# Mutating a minibinder against very short patch repair endonuclease

Target, very short patch repair endonuclease from Stenotrophomonas: MIDRLTEAQRSLNMRRIRGIDTLPELILRRALHSLGLRYAVNKRDLPGSPDIALSRFKTVVFVHGCFWHGHACYRAKIPSTRTEFWTNKIQANQARDARVEHALRELHWRIIVVWECSLQGRTKLGAQNVANACFEFVNRNYPDRLEIAGQQSP

Starting minibinder, 67 residues: QEEEEREAWSSLPPELQEELEEAKEILKRAGLSPEEIRTELFNFLRDNYDGDSEEIFKIVEFVMSNQ

Modelled complex:
Amino acid sequence: MIDRLTEAQRSLNMRRIRGIDTLPELILRRALHSLGLRYAVNKRDLPGSPDIALSRFKTVVFVHGCFWHGHACYRAKIPSTRTEFWTNKIQANQARDARVEHALRELHWRIIVVWECSLQGRTKLGAQNVANACFEFVNRNYPDRLEIAGQQSP
Amino acid sequence: QEEEEREAWSSLPPELQEELEEAKEILKRAGLSPEEIRTELFNFLRDNYDGDSEEIFKIVEFVMSNQ
């Protein structure tokens, strides 16, 4: 590898690499892999094309954007402009999420929902801590659903 | 590059372009950091646009560079 690119090329490359590397789902996937978990990504033959599918454990992981899926946290403020439009869009996503989870339960899949506020920002738990929680969940037989959110106020 | 990002942006339907810019402003007013805004915009496009992750990332970077 060339040790020194031009400053312009190096700065641009670092920005693009950092942007992709900081996506919460990718960081979580790396942490899951480091724990020995193997998975398929965007599994199209399952309802909702889950972001991460742990087939050995019949468990799927969804990594939800807090604003777009209407999580009750600091990232999901009600818009002040075109409020009805954005509210309807978010509510449609929530309705789709419910239908997807119902369909997955009918296929006997267990479900983990990871809110991005657990992976990024001032309430993050950290990708390793989230991955550890996923690991503990798949090594148990109950419950059939886990929801991981960012650290709430004590 | 900015030229590749602009080309990816130009491939977006105008209504998605408008929605993405509106979403950026909503998230800024909610106090999210630039990194958090990038992530939310990425997820929005992944759900609403049939492009691969590299194309979506370029579009998001273009929108973010307009600050």
């Amino acid at each position: 590898m060339i040790d020194r690119l031009t400053e312009a090329q190096r700065s641009l490359n670092m920005r693009r690499i950092r942007g992709i590397d900081t996506l919460p789902e990718l960081i979580l996937r790396r942490a899951l892999h480091s724990l020995g978990l193997r998975y398929a990504v965007n599994k199209r033959d399952l309802p909702g094309s889950p972001d991460i599918a742990l087939s050995r454990f019949k468990t799927v992981v969804f990594v939800h954007g807090c604003f777009w899926h209407g999580h009750a946290c600091y990232r999901a403020k009600i818009p002040s402009t075109r409020t009805e439009f954005w509210t309807n869009k978010i509510q449609a996503n929530q309705a789709r999420d419910a239908r997807v989870e119902h369909a997955l339960r009918e296929l006997h899949w267990r479900i983990i929902v990871v809110w991005e506020c657990s992976l990024q920002g001032r309430t993050k738990l950290g990708a390793q801590n989230v991955a550890n929680a996923c690991f503990e969940f798949v090594n148990r037989n109950y419950p059939d659903r886990l929801e991981i959110a960012g650290q709430q106020s004590p | 590059q900015e030229e590749e990002e602009r080309e990816a942006w130009s491939s977006l339907p105008p209504e998605l372009q408008e929605e993405l810019e509106e979403a950026k402003e909503i998230l800024k007013r909610a106090g999210l950091s630039p990194e958090e805004i990038r992530t939310e915009l990425f997820n929005f496009l992944r759900d609403n646009y049939d492009g691969d992750s590299e194309e979506i990332f370029k579009i998001v970077e273009f929108v973010m560079s307009n600050q």

The site combined a target loop bearing Phe67, Trp68 and Arg75 with helical residues including Trp86, Lys89 and Glu116. The binder approached it mainly through helices 2 and 3. All structures were computed rather than measured, so every effect on binding should be read as a prediction. Each mutant was built on, and compared with, the best binder so far, termed the working design.

## 1. E35Q/E40Y

In binder helix 3, the Glu35 backbone hydrogen-bonded to target Gln120. Binder Glu40 lay against the target's Gly65–Trp68 loop, hydrogen-bonding to the Cys66 and Phe67 backbone and forming a salt bridge with Arg75. After E35Q/E40Y, predicted affinity was far lower, and the pair was discarded. No reliable complex emerged. Losing the Glu40 carboxylate was a plausible cause, although the mutations were not separated here.

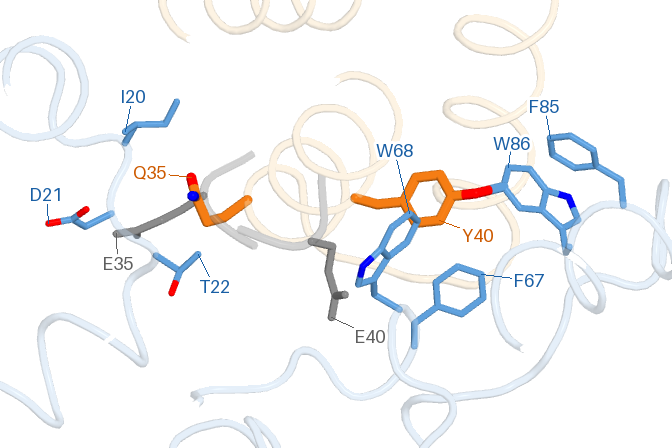
E35Q/E40Y with target Phe67, Trp68 and Trp86; in close-ups, old side chains are gray, new ones orange and target residues blue. In every panel, a dashed line is a polar contact in that particular model; a bond that most other predictions lack is treated as absent in the text.

## 2. N43L/K58Y

Binder Asn43, in helix 3, hydrogen-bonded to target Glu116, while Lys58 in helix 4 had no stable partner. In this binder, N43L/K58Y scarcely altered predicted binding and was not kept. Leu43 rested against target Gly65 and Glu116, and Tyr58 grazed Arg16 and Ile17. Binder Glu36 gained a salt bridge to target Arg75, while Glu40 lost its packing against target Phe67. These gains and losses may have cancelled.

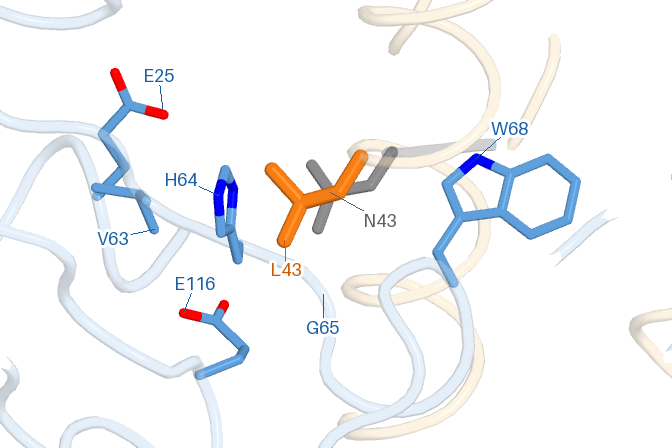
N43L with target Gly65, Trp68 and Glu116.

## 3. E5N

Glu5, in binder helix 1, made no lasting target contact. With E5N, the modelled binder appeared to bind about as tightly, and the working design stood. Asn5 also lacked a partner, which probably explained the indifference.

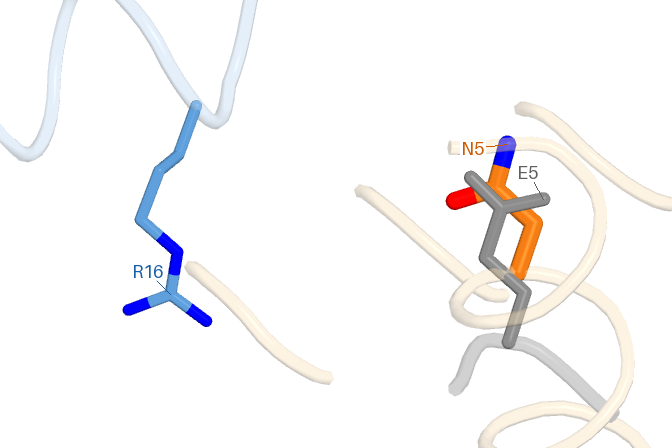
E5N with target Arg16.

## 4. T39F/F44N

In binder helix 3, Thr39 touched target Pro24 and hydrogen-bonded to Gln120, while Phe44 nestled against target Trp68, Trp86 and Lys89. By the model's reckoning, T39F/F44N was a far weaker binder than the working design, and it was dropped. It could not be placed with confidence. A ring at 39 may have crowded the interface, or Asn44 may have left the tryptophans poorly covered.

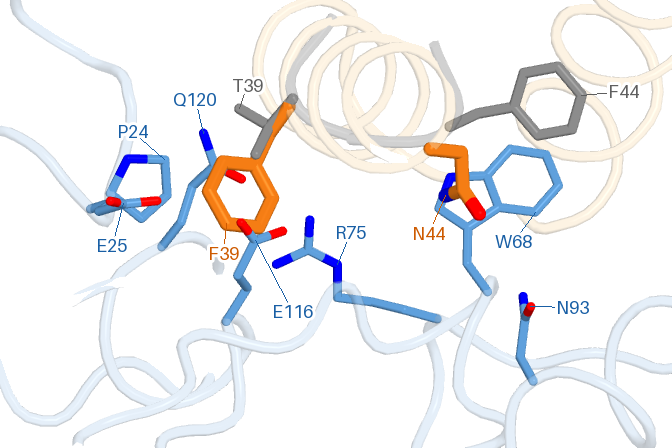
T39F/F44N laid onto the earlier design's pose, with target Pro24, Trp68 and Gln120.

## 5. N43S

This mutation shortened binder Asn43, the hydrogen-bond partner of target Glu116. After N43S, predicted affinity was higher, and the mutant became the working design. Ser43 preserved that bond, so the contacts alone did not explain the gain. A smaller side chain may have fitted more comfortably than either asparagine or leucine.

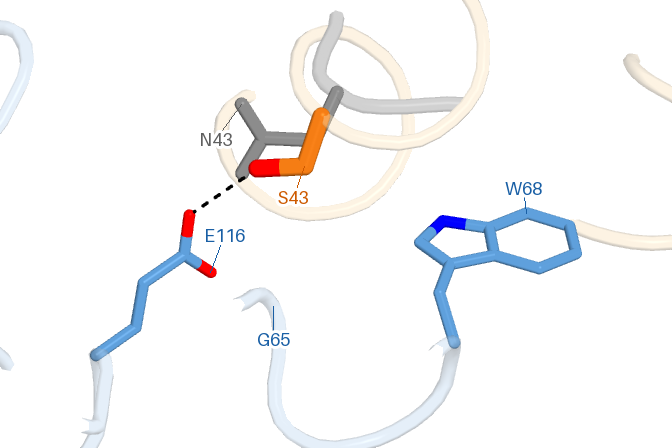
N43S with target Gly65, Trp68 and Glu116.

## 6. E19K/L32M

Glu19, in binder helix 2, lay against target Phe85 and Trp86 and formed a salt bridge with Lys89. Leu32, in the following binder loop, touched target Arg75. In this binder, E19K/L32M sharply reduced predicted binding and was rejected. The binding mode became uncertain. Lys19 would have replaced attraction to target Lys89 with repulsion, though Met32 may also have contributed.

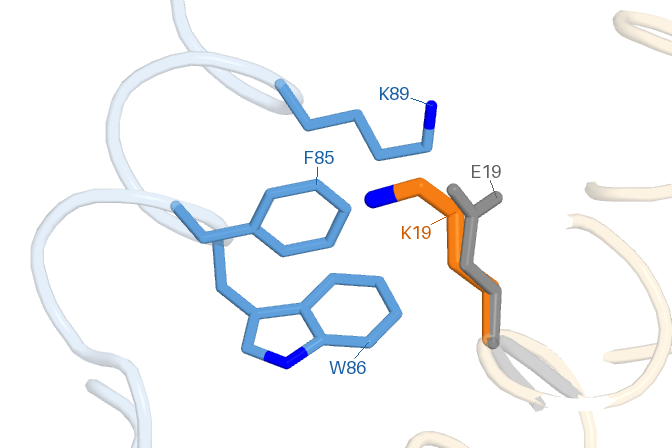
E19K laid onto the earlier design's pose, with target Phe85, Trp86 and Lys89.

## 7. E19W/E40Y

Binder Glu19 and Glu40 formed salt bridges with target Lys89 and Arg75, respectively. With E19W/E40Y, the modelled binder appeared to bind far less tightly, and neither mutation was retained. No dependable arrangement was found. Both acids had given way to bulky, neutral rings, and either change might have sufficed.

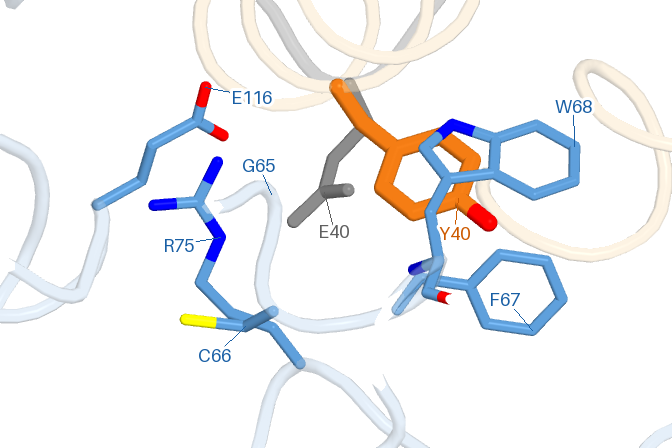
E40Y laid onto the earlier design's pose, with target Cys66, Phe67 and Arg75.

## 8. Q1N

Gln1, at the binder's amino terminus, only brushed target Arg16. By the model's reckoning, Q1N was about as good a binder as the working design, which stayed in place. Asn1 had no persistent contact, suggesting that the original one mattered little.

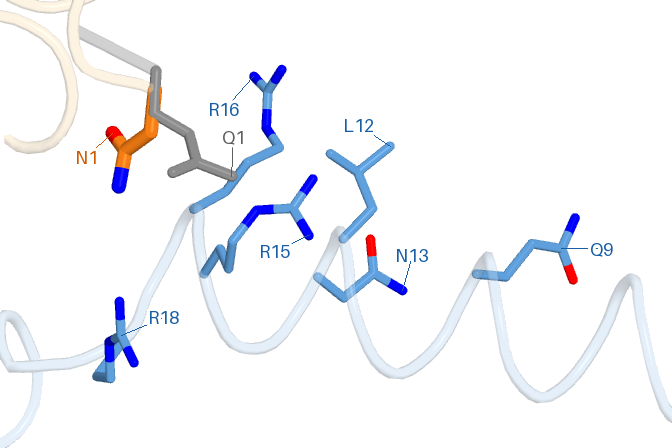
Q1N with target Asn13, Arg15 and Arg16.

## 9. T39G/R46K

In binder helix 3, Thr39 touched target Pro24, Glu116 and Gln120, hydrogen-bonding to the last. Binder Arg46 formed salt bridges with target Glu25 and Asp51 but lay near the like-charged Arg29. After T39G/R46K, predicted affinity was higher, and both mutations entered the working design.

Gly39 only skimmed the target. Lys46 kept both salt bridges, added a hydrogen bond to target Asn42 and no longer sat close to Arg29. Binder Ser43 switched its hydrogen bond from target Glu116 to the Gly65 backbone, the Glu40 backbone bonded to target Glu116, and Glu36 reached target Gly121. Removing the threonine side chain may have let the helix settle, while lysine may have eased repulsion. Neither mutation was tested alone.

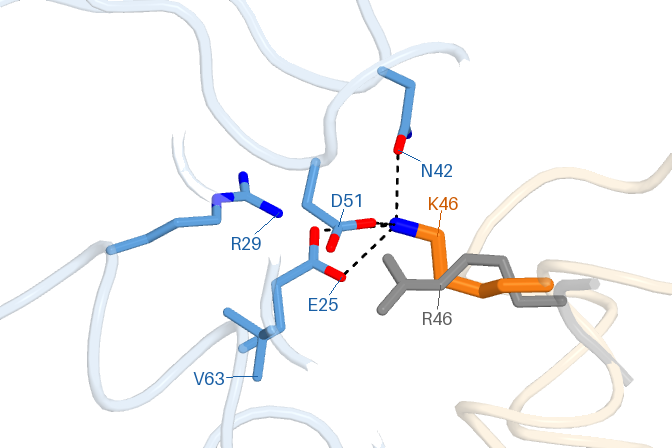
R46K with target Glu25, Arg29, Asn42 and Asp51.

## 10. F42L

Phe42, in binder helix 3, leaned against target Leu23. In this binder, F42L greatly reduced predicted binding and was discarded. Leu42 still reached Leu23, but binder Phe57 no longer did, and the Glu40 backbone lost its bond to target Glu116. A new bond from binder Glu36 to the target Arg122 backbone evidently did not compensate. The ring may have supported neighbouring contacts as well as its own.

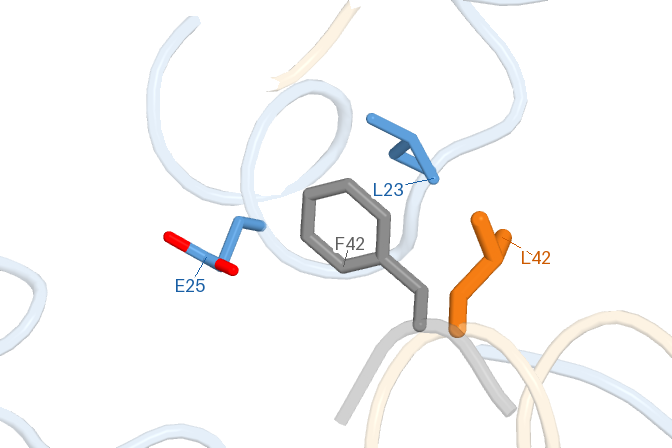
F42L with target Leu23 and Glu25.

## 11. E35S/D47R

In binder helix 3, Glu35 bonded to target Gln120 through its backbone, and Asp47 hydrogen-bonded to target His69. With E35S/D47R, the modelled binder appeared to bind about as tightly, and the pair was not adopted. Ser35 kept the backbone bond, which needed no particular side chain. Arg47 traded His69 for a salt bridge with target Asp51, apparently without net benefit.

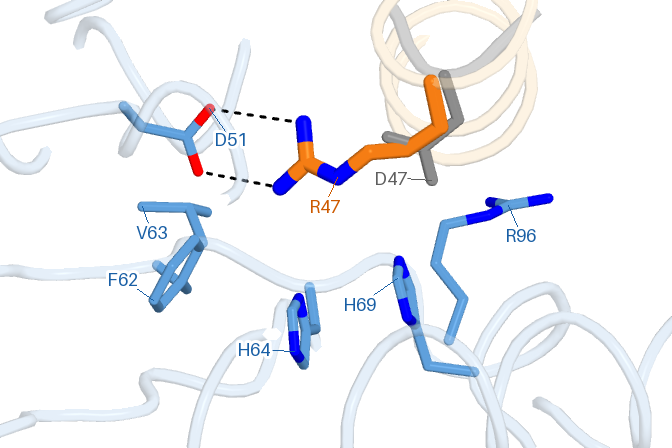
D47R with target Asp51, His69 and Arg96.

## 12. F42Y

This mutation added a hydroxyl to binder Phe42, the ring beside target Leu23. By the model's reckoning, F42Y was roughly as good a binder as the working design, so phenylalanine stayed. Tyr42 maintained the Leu23 contact. Set against leucine, this suggested that a broad, flat ring suited the position.

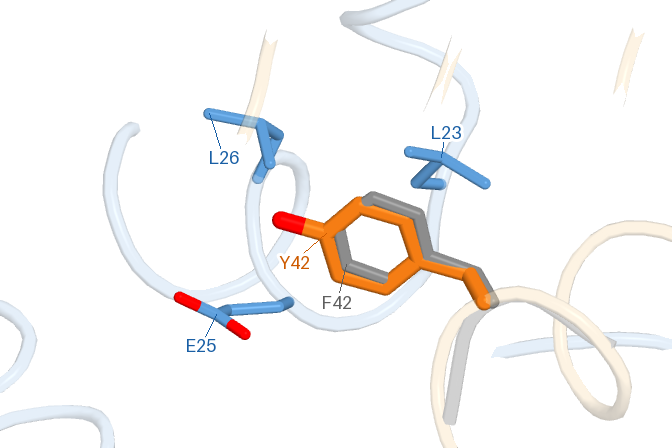
F42Y with target Leu23, Glu25 and Leu26.

## 13. D47R

Binder Asp47, the partner of target His69, was next changed alone. After D47R, predicted affinity was essentially the same, and the mutation was not kept. This time Arg47 lay near the like-charged target Arg96, without bridging to Asp51. The His69 bond seemed dispensable, and the arginine seemed to have no fixed partner.

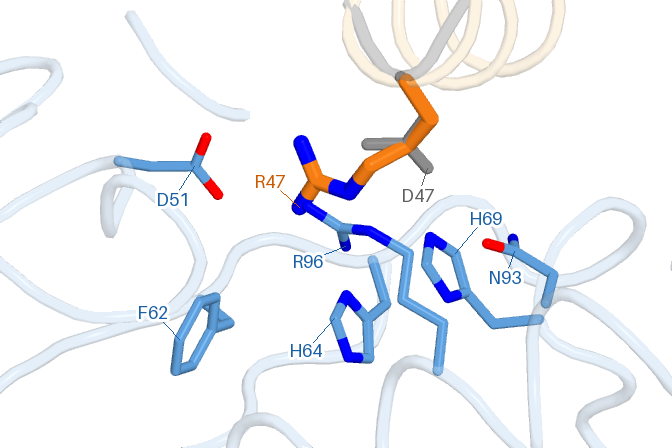
D47R with target Asp51, His69 and Arg96.

## 14. F42I

Here a branched side chain replaced the binder Phe42 ring next to target Leu23. In this binder, F42I reduced predicted binding and was rejected. Ile42 still touched Leu23, but the binder lost the bonds from the Glu40 backbone to target Glu116 and from Lys46 to target Asn42. As with leucine, hydrophobicity alone seemed insufficient to hold the surrounding contacts.

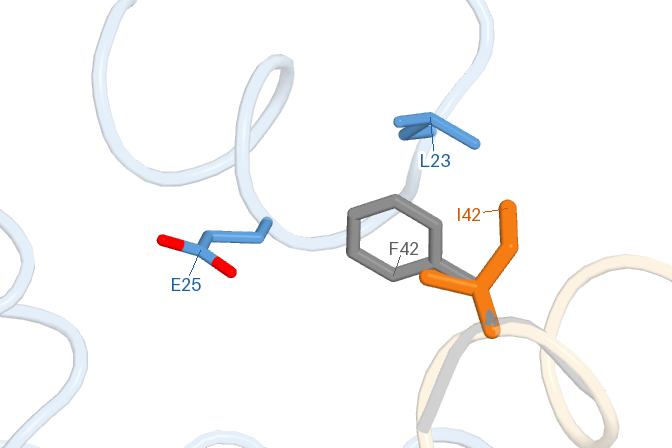
F42I with target Leu23 and Glu25.

## 15. E19Y/E61D

Binder Glu19 touched target Phe85 and paired with Lys89, whereas Glu61 in helix 4 had no regular partner. With E19Y/E61D, the modelled binder appeared to bind less tightly, and the pair was dropped. Tyr19 retained Phe85 but forfeited the salt bridge, and Asp61 remained unengaged. The missing charge pair was the likelier cause, though it was not isolated.

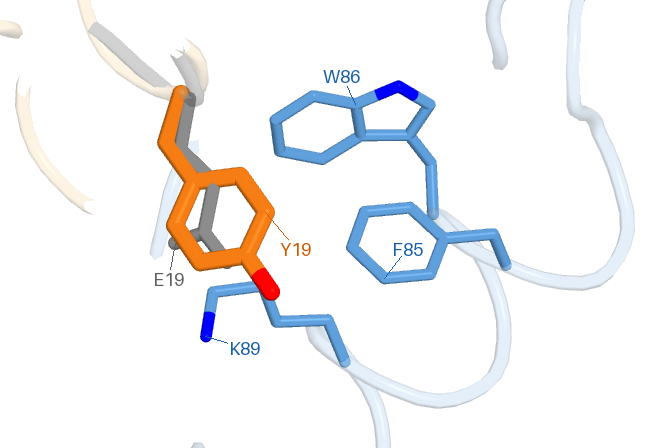
E19Y with target Phe85, Trp86 and Lys89.

## 16. P34E

Pro34, early in binder helix 3, made no sustained target contact. By the model's reckoning, P34E bound about as well as the working design, which was unchanged. Glu34 likewise found no partner, probably lying too far away for its charge to matter.

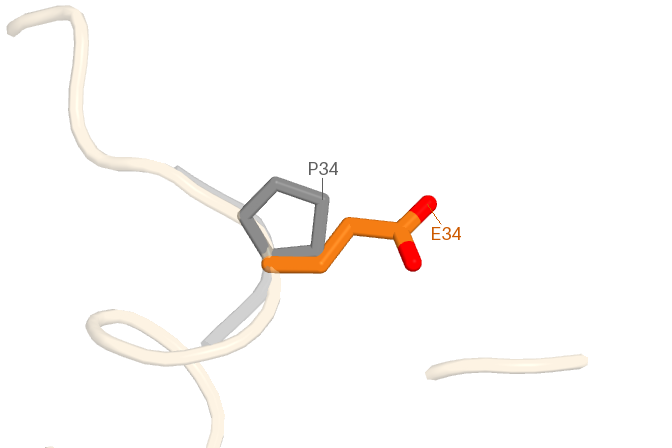
P34E, with no target residue close enough to be drawn.

## 17. D47R/F57M

Binder Asp47 bonded to target His69, and Phe57 in helix 4 covered target Ile17, Gly19, Ile20 and Leu23. After D47R/F57M, predicted affinity was about the same, and neither mutation was carried forward. Arg47 again lay near target Arg96, and Met57 covered the same patch as the ring. Binder Glu5 gained a salt bridge to target Arg18, which binder Glu61 also touched. Since D47R alone had been neutral, methionine seemed an adequate substitute at 57.

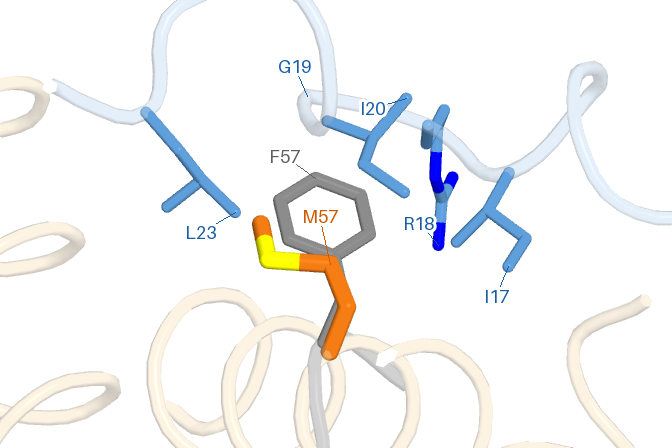
F57M with target Ile17, Gly19, Ile20 and Leu23.

## 18. E40Y

Binder Glu40, bonded to the target's Cys66 and Phe67 backbone and paired with Arg75, was now mutated alone. In this binder, E40Y severely reduced predicted binding and was discarded. No convincing complex was obtained, so this mutation could by itself account for the earlier losses involving it. A compact carboxylate can accept hydrogen bonds from backbone amides while pairing with arginine, which bulky, neutral tyrosine probably could not reproduce.

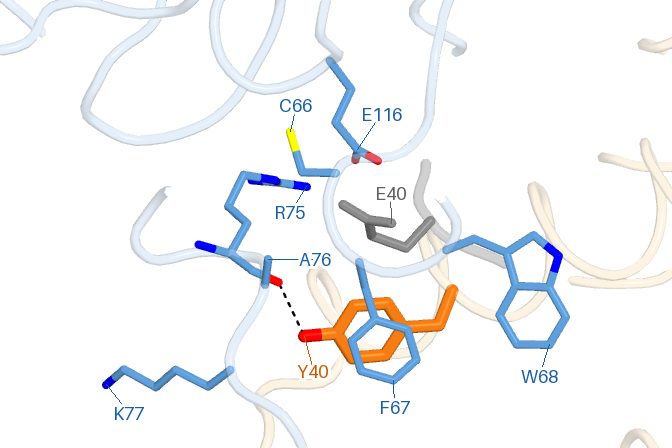
E40Y with target Cys66, Phe67, Trp68 and Arg75.

## 19. E40Y/F42Y

Binder Glu40 engaged the target's Gly65–Trp68 loop and Arg75, while Phe42 met target Leu23. With E40Y/F42Y, the modelled binder appeared to bind far less tightly, and the working design stood. Its placement was again unresolved. Because F42Y alone had been tolerated, E40Y was the probable cause.

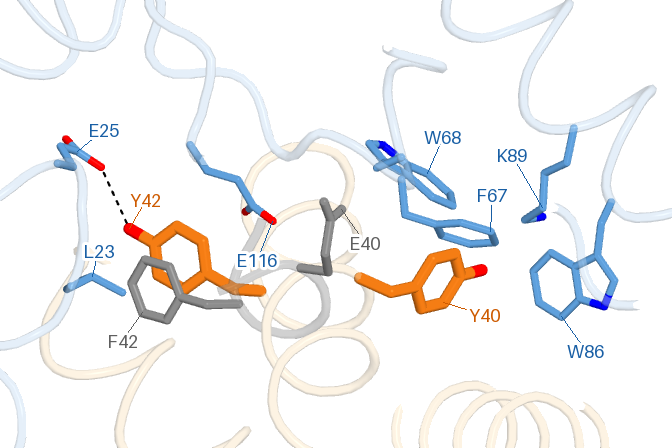
E40Y/F42Y with target Leu23, Phe67, Trp68 and Glu116.

## The final design and the target's preferences

The best design carried T39G/N43S/R46K. It was predicted to bind far better than the starting binder, with a confidently modelled interface.

Final sequence: QEEEEREAWSSLPPELQEELEEAKEILKRAGLSPEEIRGELFSFLKDNYDGDSEEIFKIVEFVMSNQ

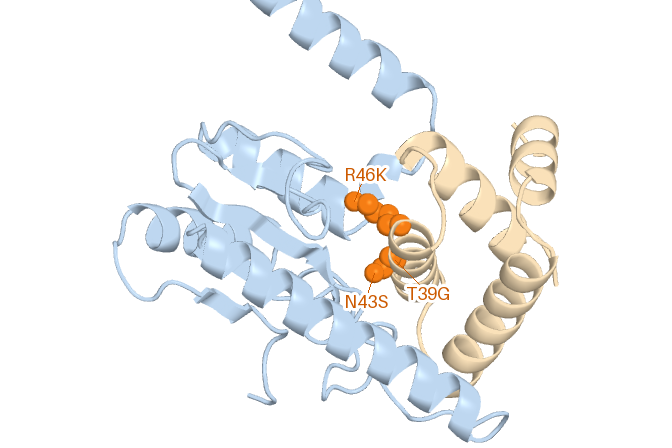
The final complex, with the target pale blue, the binder pale orange and side chains differing from the start as orange spheres.

The predictions favored glutamate at binder position 40, meeting the target's Cys66–Phe67 backbone and Arg75 despite the nearby negative charge of Glu116. They also favored an aromatic ring at 42 against target Leu23 and a small serine at 43. Glycine at 39 and lysine at 46, between target Glu25 and Asp51, were favored as a pair. Evidence for an acid at 19, facing target Lys89, and for Phe44 against target Trp68 came only from double mutants.

Binder Ala23, Ile26 and Leu27 supplied nonpolar cover for the target's aromatic residues, and binder Glu22 and Glu36 engaged target Arg82 and Tyr74, but these were never varied. Position 57 accepted either hydrophobic residue tried, and the substitutions at 1, 5, 34 and 47 made little predicted difference. The predictions argued most clearly against tyrosine at 40 and leucine or isoleucine at 42, and more tentatively against removing the acid at 19 or combining bulk at 39 with a polar residue at 44.